# Side-chain substitutions in a minibinder for ribosome-binding factor A

Target, bacterial ribosome-binding factor A: MSHHRQQRVASLIKKLVSELLQKEIKDPRIGFVSVTDVEVSGDLRHAKVFVSILDGDKEETMEALQSAEGFVRTEIGNEIRLRHTPEVIFRYDDSIEKGARIFEILEDINQDETDEE

Starting minibinder, 85 residues: DLMEELRAKMDNLMVEIQQSAISDDNKIYLRNLVQEMKDWFMLRMQEAADSGKGPAEVLAIWENLYRRGNKSMQKVRNIVKKLEQ

The predicted pose of the binder on its target:
């Protein structure tokens, strides 16, 4: 059943990417980032990795994450056994199942912080 | 020392979340978030200590991380407050 496989792959990617962001990716533009969700396409060729940014500049952090997509894809291929390693796309978390209310609050806080420049 | 002080503050924040009036699902989510944040900041401070940089430079990095950690904790407190309403 492809739904169960997508969910298992998404959970594995979420755990791996969270660990990579904490321990391996050393870009100073990346502050503390939480992986809030991972959505894997039905054909397992794409993985959207949703992130919340609690420390650091939103735009700089997203640019750095996007530049690291290739590295992250390589690590997924090394650690998770798949027929095809999915392409990785980082997305800023603007709404998720668990954190829809939390996302709205986080967005307001980040907007106020940026505007105070 | 700033590392132990920040660690203690983040531990206290996890207790504050547990004692708050928000849903159990949100308590689990936010406590896990703070735990990941704590581990990130502690690792960054440890890396600075192990970097081979001079004491003044390490202290400056630690002071920067300490301020950022406090700001990040305040964001979490603001989230908890809004969720209680």
């Amino acid at each position: 059943m492809s739904h169960h496989r997508q969910q298992r792959v998404a959970s594995l990617i979420k755990k791996l990417v969270s660990e990579l962001l904490q321990k391996e990716i050393k870009d100073p533009r990346i502050g503390f980032v939480s992986v809030t969700d991972v959505e894997v396409s039905g054909d397992l060729r794409h993985a959207k990795v949703f992130v919340s940014i609690l420390d650091g500049d939103k735009e700089e952090t997203m640019e750095a994450l996007q530049s690291a997509e290739g590295f992250v894809r390589t690590e997924i291929g090394n650690e998770i056994r798949l027929r095809h390693t999915p392409e990785v796309i980082f997305r800023y978390d603007d709404s998720i199942e668990k954190g829809a209310r939390i996302f709205e609050i986080l967005e307001d806080i980040n907007q106020d912080e940026t505007d105070e420049e | 020392d700033l590392m132990e002080e920040l660690r203690a503050k983040m531990d206290n924040l996890m207790v504050e979340i547990q004692q708050s009036a928000i849903s159990d699902d949100n308590k689990i989510y936010l406590r896990n978030l703070v735990q990941e944040m704590k581990d990130w900041f502690m690792l960054r401070m440890q890396e600075a200590a192990d970097s081979g940089k001079g004491p003044a430079e390490v202290l400056a990095i630690w002071e920067n991380l300490y301020r950022r950690g406090n700001k990040s904790m305040q964001k979490v407190r603001n989230i908890v407050k809004k969720l209680e309403q």

Binder helix 2 lies across target Q22, K23, K26, G31 and F32, while helix 3 meets target L54, D55 and the helix carrying I102. All structures and binding effects here are computed, not measured. Each mutant is made from and compared with the working design, the best so far.

## E36V/D39N

Problem: If E36V/D39N is made, does predicted binding suffer?

Solution: Yes, severely. In helix 2, E36 rests against target F32 and D39 grazes target Q22. The mutant has no reliable pose. Valine is shorter than glutamate and less suited to a helix, which may matter, but the two effects cannot be separated.

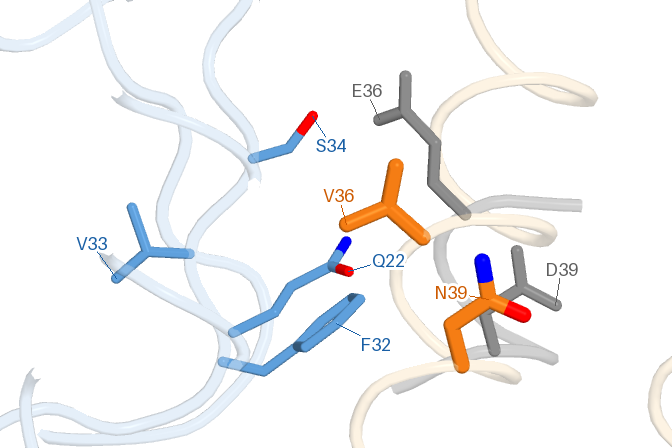
E36V/D39N near target Q22, F32, V33 and S34, with old side chains gray, new ones orange and target residues blue. The close-ups each come from a single predicted structure, whose polar contacts are dashed; the text goes by what most predictions agree on, which may be fewer bonds.

## R44L/R68K

Problem: Is R44L/R68K predicted to bind better than, worse than or the same as the working design?

Solution: Far worse. R44 in helix 2 hydrogen-bonds to the backbone of target Q22, and R68 in helix 3 forms a salt bridge with target D55. Leucine cannot make that hydrogen bond, and lysine has less reach than arginine. Either could explain why docking becomes uncertain.

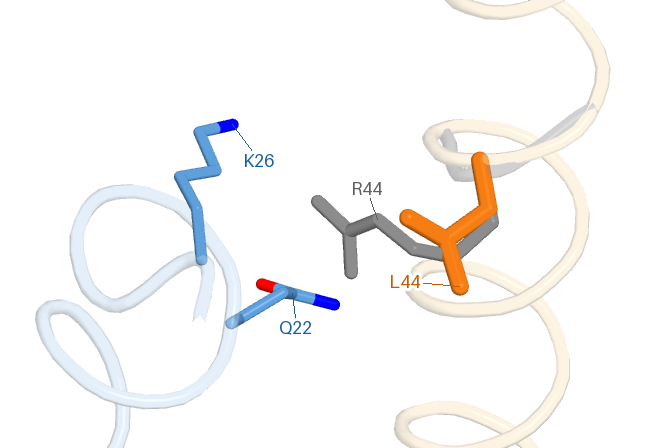
R44L overlaid on the earlier pose, near target Q22 and K26.

## F41M

Problem: True or false: F41M strengthens predicted binding.

Solution: False; modelled binding weakens. F41 in helix 2 leans on target D55, whereas methionine finds no lasting contact. A new contact between binder L83 and target G99 does not compensate. The rigid phenyl ring probably fills this space better than a flexible chain.

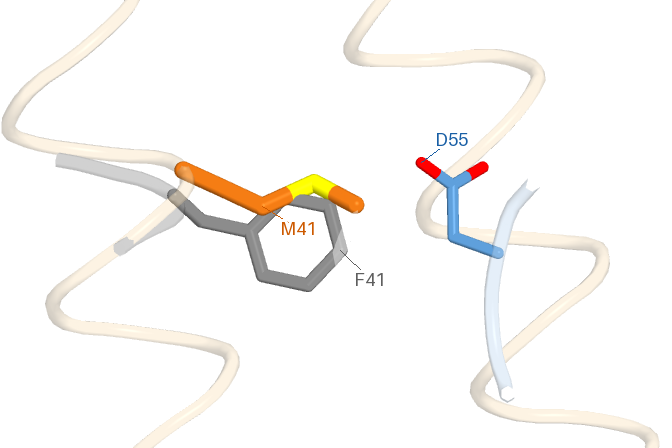
F41M beside target D55.

## L30M/M37K

Problem: What does L30M/M37K do to the predicted strength of the complex?

Solution: It weakens it greatly. In helix 2, L30 touches target I102 and M37 touches target F32, both hydrophobic pairings. The mutant cannot be placed with confidence. A charge against that aromatic ring is a plausible cause, though L30M may contribute.

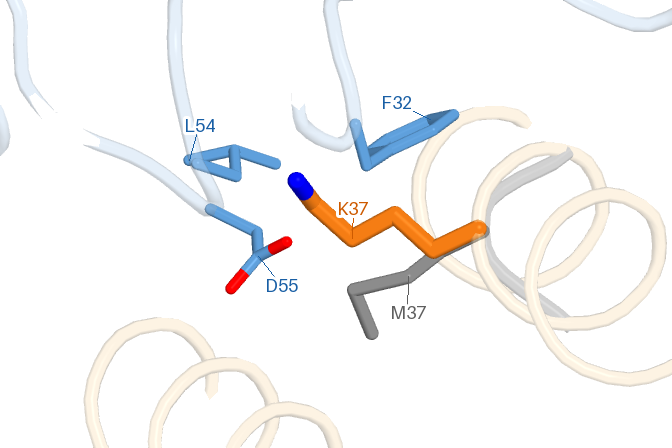
M37K overlaid on the earlier pose, near target F32, L54 and D55.

## I79M

Problem: If I79M is made, is binding expected to suffer?

Solution: Yes, badly. I79 in helix 3 nestles among target I102, I105 and L106, and with methionine no convincing complex forms. Both side chains are hydrophobic, so shape or rigidity seems to matter here.

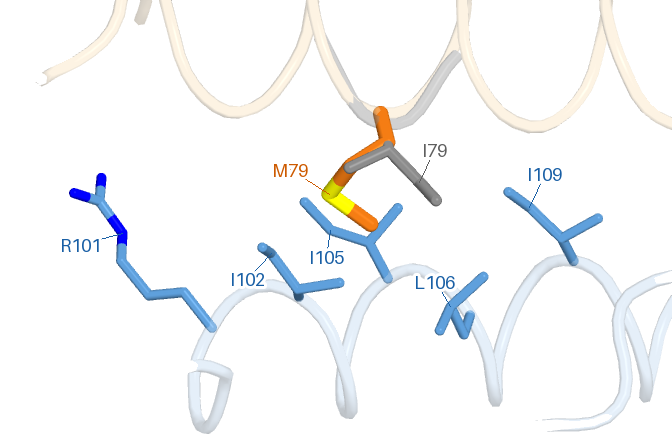
I79M overlaid on the earlier pose, near target I102, I105 and L106.

## R68K/N78D

Problem: Is predicted binding better, worse or the same with R68K/N78D?

Solution: Much worse, with no dependable pose. In helix 3, R68 pairs with target D55, while N78 only brushes target I109. Both mutants containing R68K fare poorly, suggesting that positive charge alone is insufficient, but neither isolates that substitution.

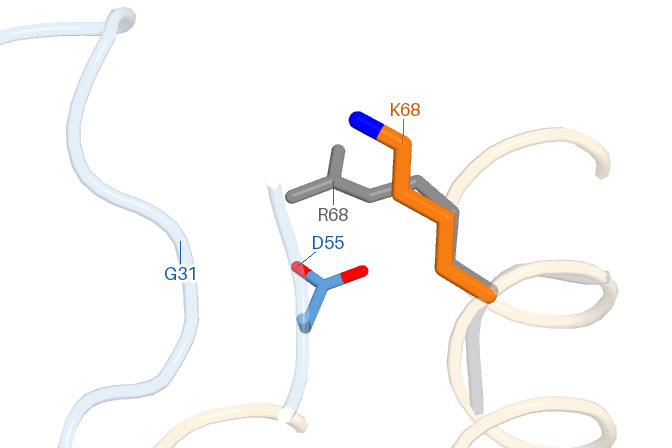
R68K overlaid on the earlier pose, near target G31 and D55.

## D39H

Problem: True or false: D39H strengthens modelled binding.

Solution: False; predicted binding gets far weaker, and the binder's placement becomes uncertain. D39 in helix 2 makes only glancing contact with target Q22, so the contacts do not explain a loss this large.

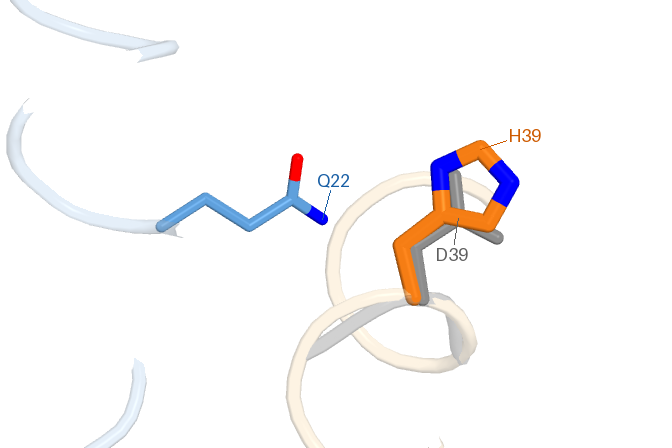
D39H overlaid on the earlier pose, near target Q22.

## Y29R/R44A

Problem: What does Y29R/R44A do to the computed strength of the complex?

Solution: It weakens it sharply, leaving no settled pose. Y29 in helix 2 lies against target I102, where arginine would bring charge to a hydrophobic surface. Alanine cannot replace binder R44's hydrogen bond to target Q22. Either change may be responsible.

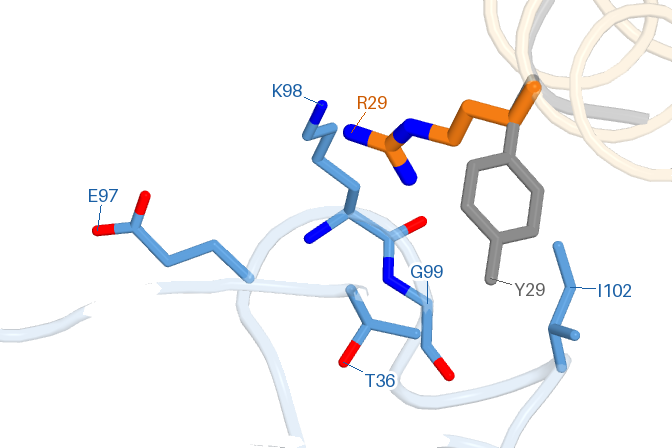
Y29R overlaid on the earlier pose, near target T36, G99 and I102.

## L33F/R68Y

Problem: If L33F/R68Y is made, does predicted binding suffer?

Solution: Yes, heavily. L33 in helix 2 fits against target F32 and L54, where phenylalanine may be too bulky. Tyrosine cannot keep binder R68's salt bridge to target D55. The mutant yields no trustworthy structure, and the blame cannot be divided.

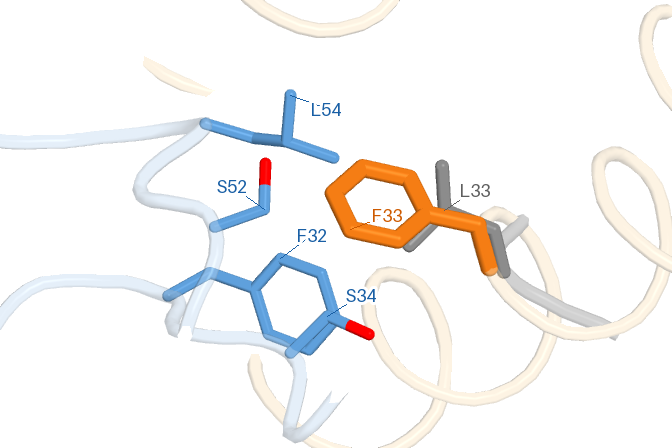
L33F overlaid on the earlier pose, near target F32, S34 and L54.

## F41H/K82W

Problem: Is F41H/K82W better, worse or the same for predicted binding?

Solution: Better, and it becomes the working design. K82 in helix 3 touches target I105; in the mutant the pose shifts, and W82 lies against target G99, I102 and F103. H41 loses phenylalanine's contact with target D55. The broad indole ring plausibly gains more on this hydrophobic patch than position 41 loses, though neither substitution is tested alone.

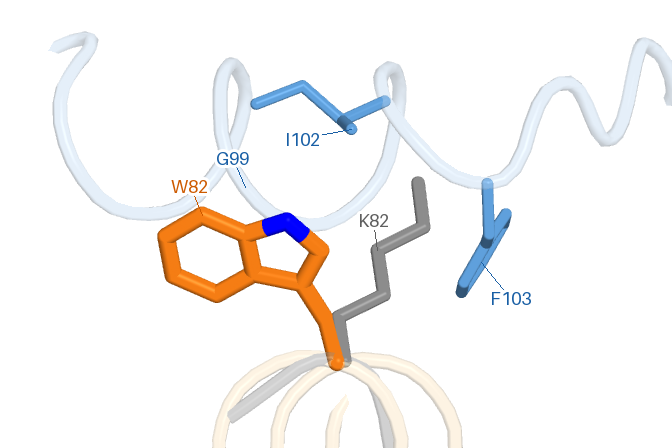
K82W near target G99, I102 and F103, with the old binder overlaid on the new pose.

## D39Y

Problem: True or false: D39Y strengthens predicted binding.

Solution: False; modelled binding is essentially unchanged, and D39 stays. Aspartate skims target Q22, whereas tyrosine rests on target Q22 and K23. Added contact with these flexible, polar side chains apparently earns little.

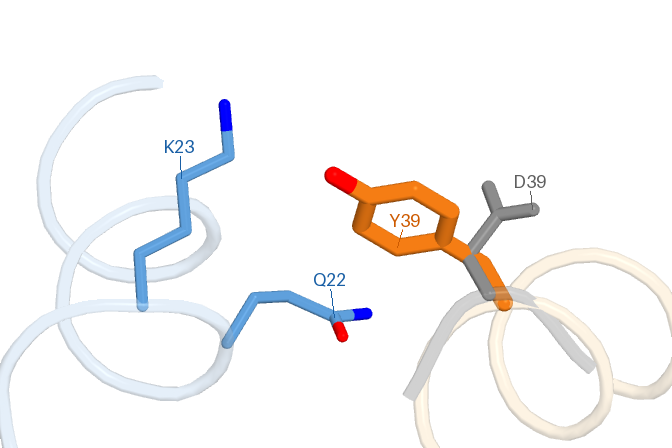
D39Y beside target Q22 and K23.

## L43E/S72Y

Problem: What does L43E/S72Y do to the predicted strength of the complex?

Solution: It weakens it greatly, and docking becomes unreliable. L43 in helix 2 contacts target K23, and S72 in helix 3 sits just within reach of target L54 and D55. Tyrosine may crowd that loop, or glutamate may sacrifice useful packing despite complementing the lysine's charge.

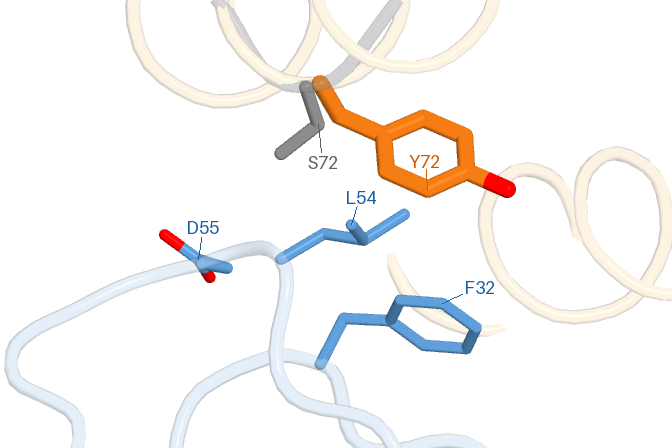
S72Y overlaid on the earlier pose, near target F32, L54 and D55.

## W40H

Problem: If W40H is made, is binding expected to suffer?

Solution: Yes, severely. W40 in helix 2 spans target Q22, G31 and F32. The smaller, more polar histidine probably cannot cover that surface, and no credible pose remains.

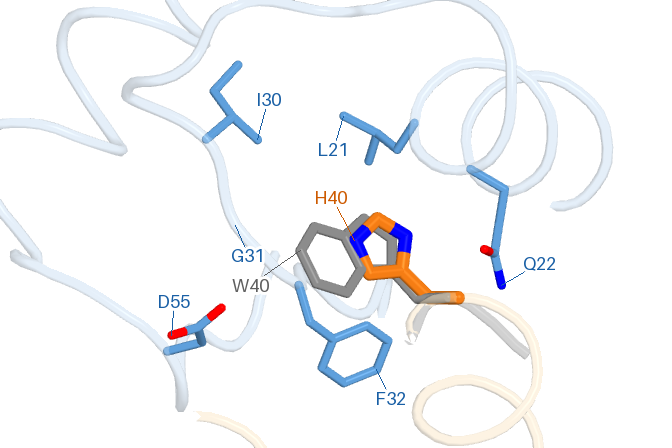
W40H overlaid on the earlier pose, near target Q22, G31 and F32.

## E36L/R67K

Problem: Is predicted binding better, worse or the same with E36L/R67K?

Solution: Far worse, with no clear placement. Binder E36 now hydrogen-bonds to target S34 as well as touching F32, and R67 in helix 3 forms a salt bridge with target E116. Leucine, like valine earlier, removes the carboxylate at position 36. That may be costly, but both cases include a second substitution.

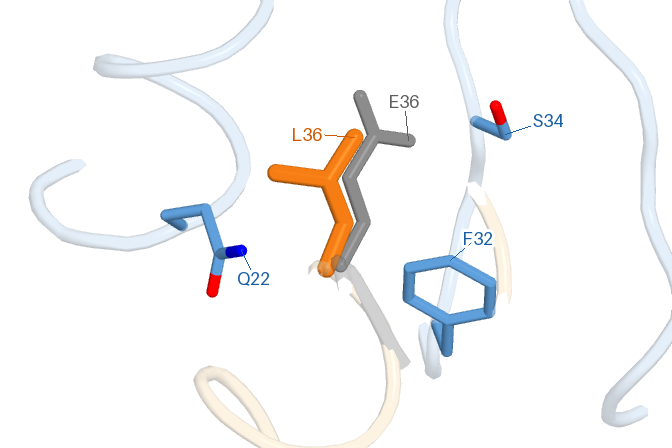
E36L overlaid on the earlier pose, near target Q22, F32 and S34.

## D39S/H41F

Problem: True or false: D39S/H41F strengthens modelled binding.

Solution: True; predicted binding improves, and both substitutions are carried forward. H41 has no stable partner, while the restored F41 again meets target D55. S39, like aspartate, hardly reaches target Q22. The contacts point toward phenylalanine, in keeping with F41M, although serine may also help.

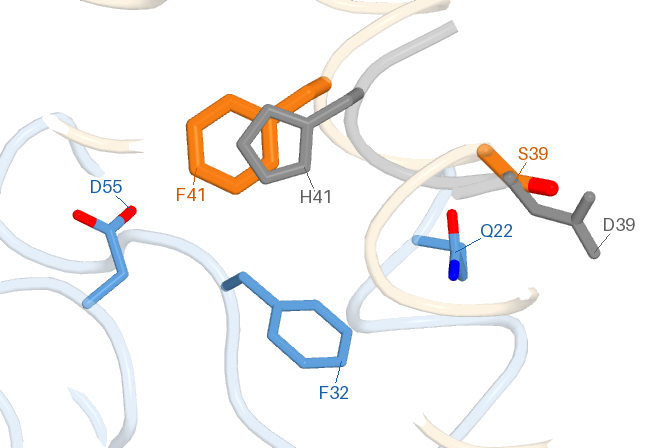
D39S/H41F near target Q22, F32 and D55.

## I79Y

Problem: What does I79Y do to the computed strength of the complex?

Solution: It strengthens it, and Y79 joins the working design. In the shifted pose, binder I79 touches target I96 and A100; tyrosine meets I96 and G99 instead. Its flat ring may suit the surface that glycine leaves open. Elsewhere, binder L33 trades target F32 and L54 for S34, binder F41 gains target F32, and binder S72 settles against target L54, so the benefit may be spread out.

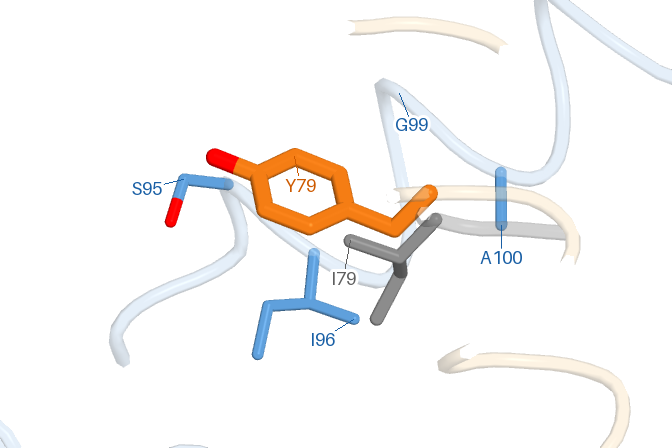
I79Y near target S95, I96, G99 and A100.

## S39Y

Problem: If S39Y is made, does predicted binding suffer?

Solution: No, it holds steady, and S39 stays. Tyrosine turns a faint touch on target Q22 into packing against Q22 and K23, and binder L33 regains target L54. As with D39Y, more contact brings no clear advantage.

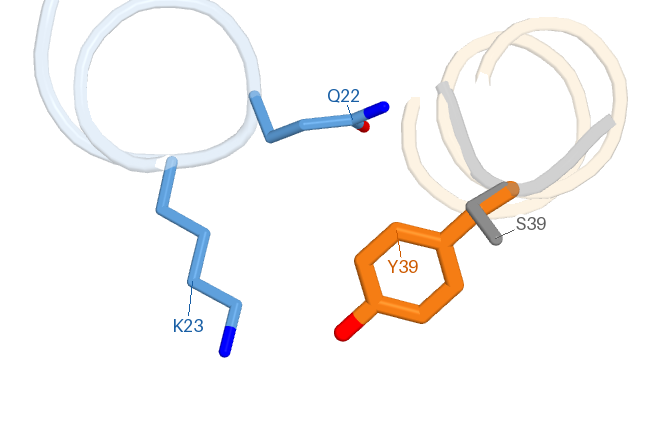
S39Y beside target Q22 and K23.

## D39S/I79Y/K82W

The best design overall carries D39S/I79Y/K82W. It has a confidently modelled interface and is predicted to bind far better than the start.

Its sequence: DLMEELRAKMDNLMVEIQQSAISDDNKIYLRNLVQEMKSWFMLRMQEAADSGKGPAEVLAIWENLYRRGNKSMQKVRNYVKWLEQ

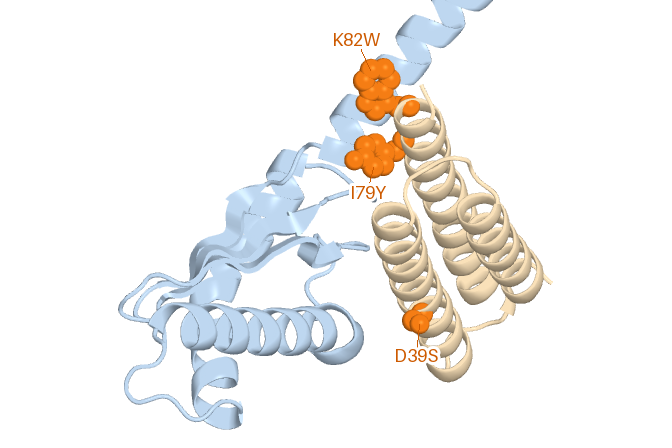
The whole final complex, with the target pale blue, the binder pale orange and side chains that differ from the start as orange spheres.

## What this target wants from a binder

The predictions favor aromatic side chains on two target patches. From binder helix 2, W40 and F41 cover the region around target G31, F32 and D55. From helix 3, Y79 and W82 cover the helical face around target I96, G99 and I102. Single substitutions support the choices at 40, 41 and 79, while the case for W82 is inferred from a paired change.

Paired changes also suggest keeping glutamate at binder position 36, a hydrophobic residue at 37, a small one at 72, and arginines at 44 and 68 for the backbone of target Q22 and the carboxylate of target D55. Binder position 39 accepts aspartate, serine or tyrosine, though histidine fares poorly in the starting design.

The predictions argue against shrinking the ring at 40, placing flexible methionine at 41 or 79 and, more tentatively, adding charge at 37 or bulk at 33 and 72.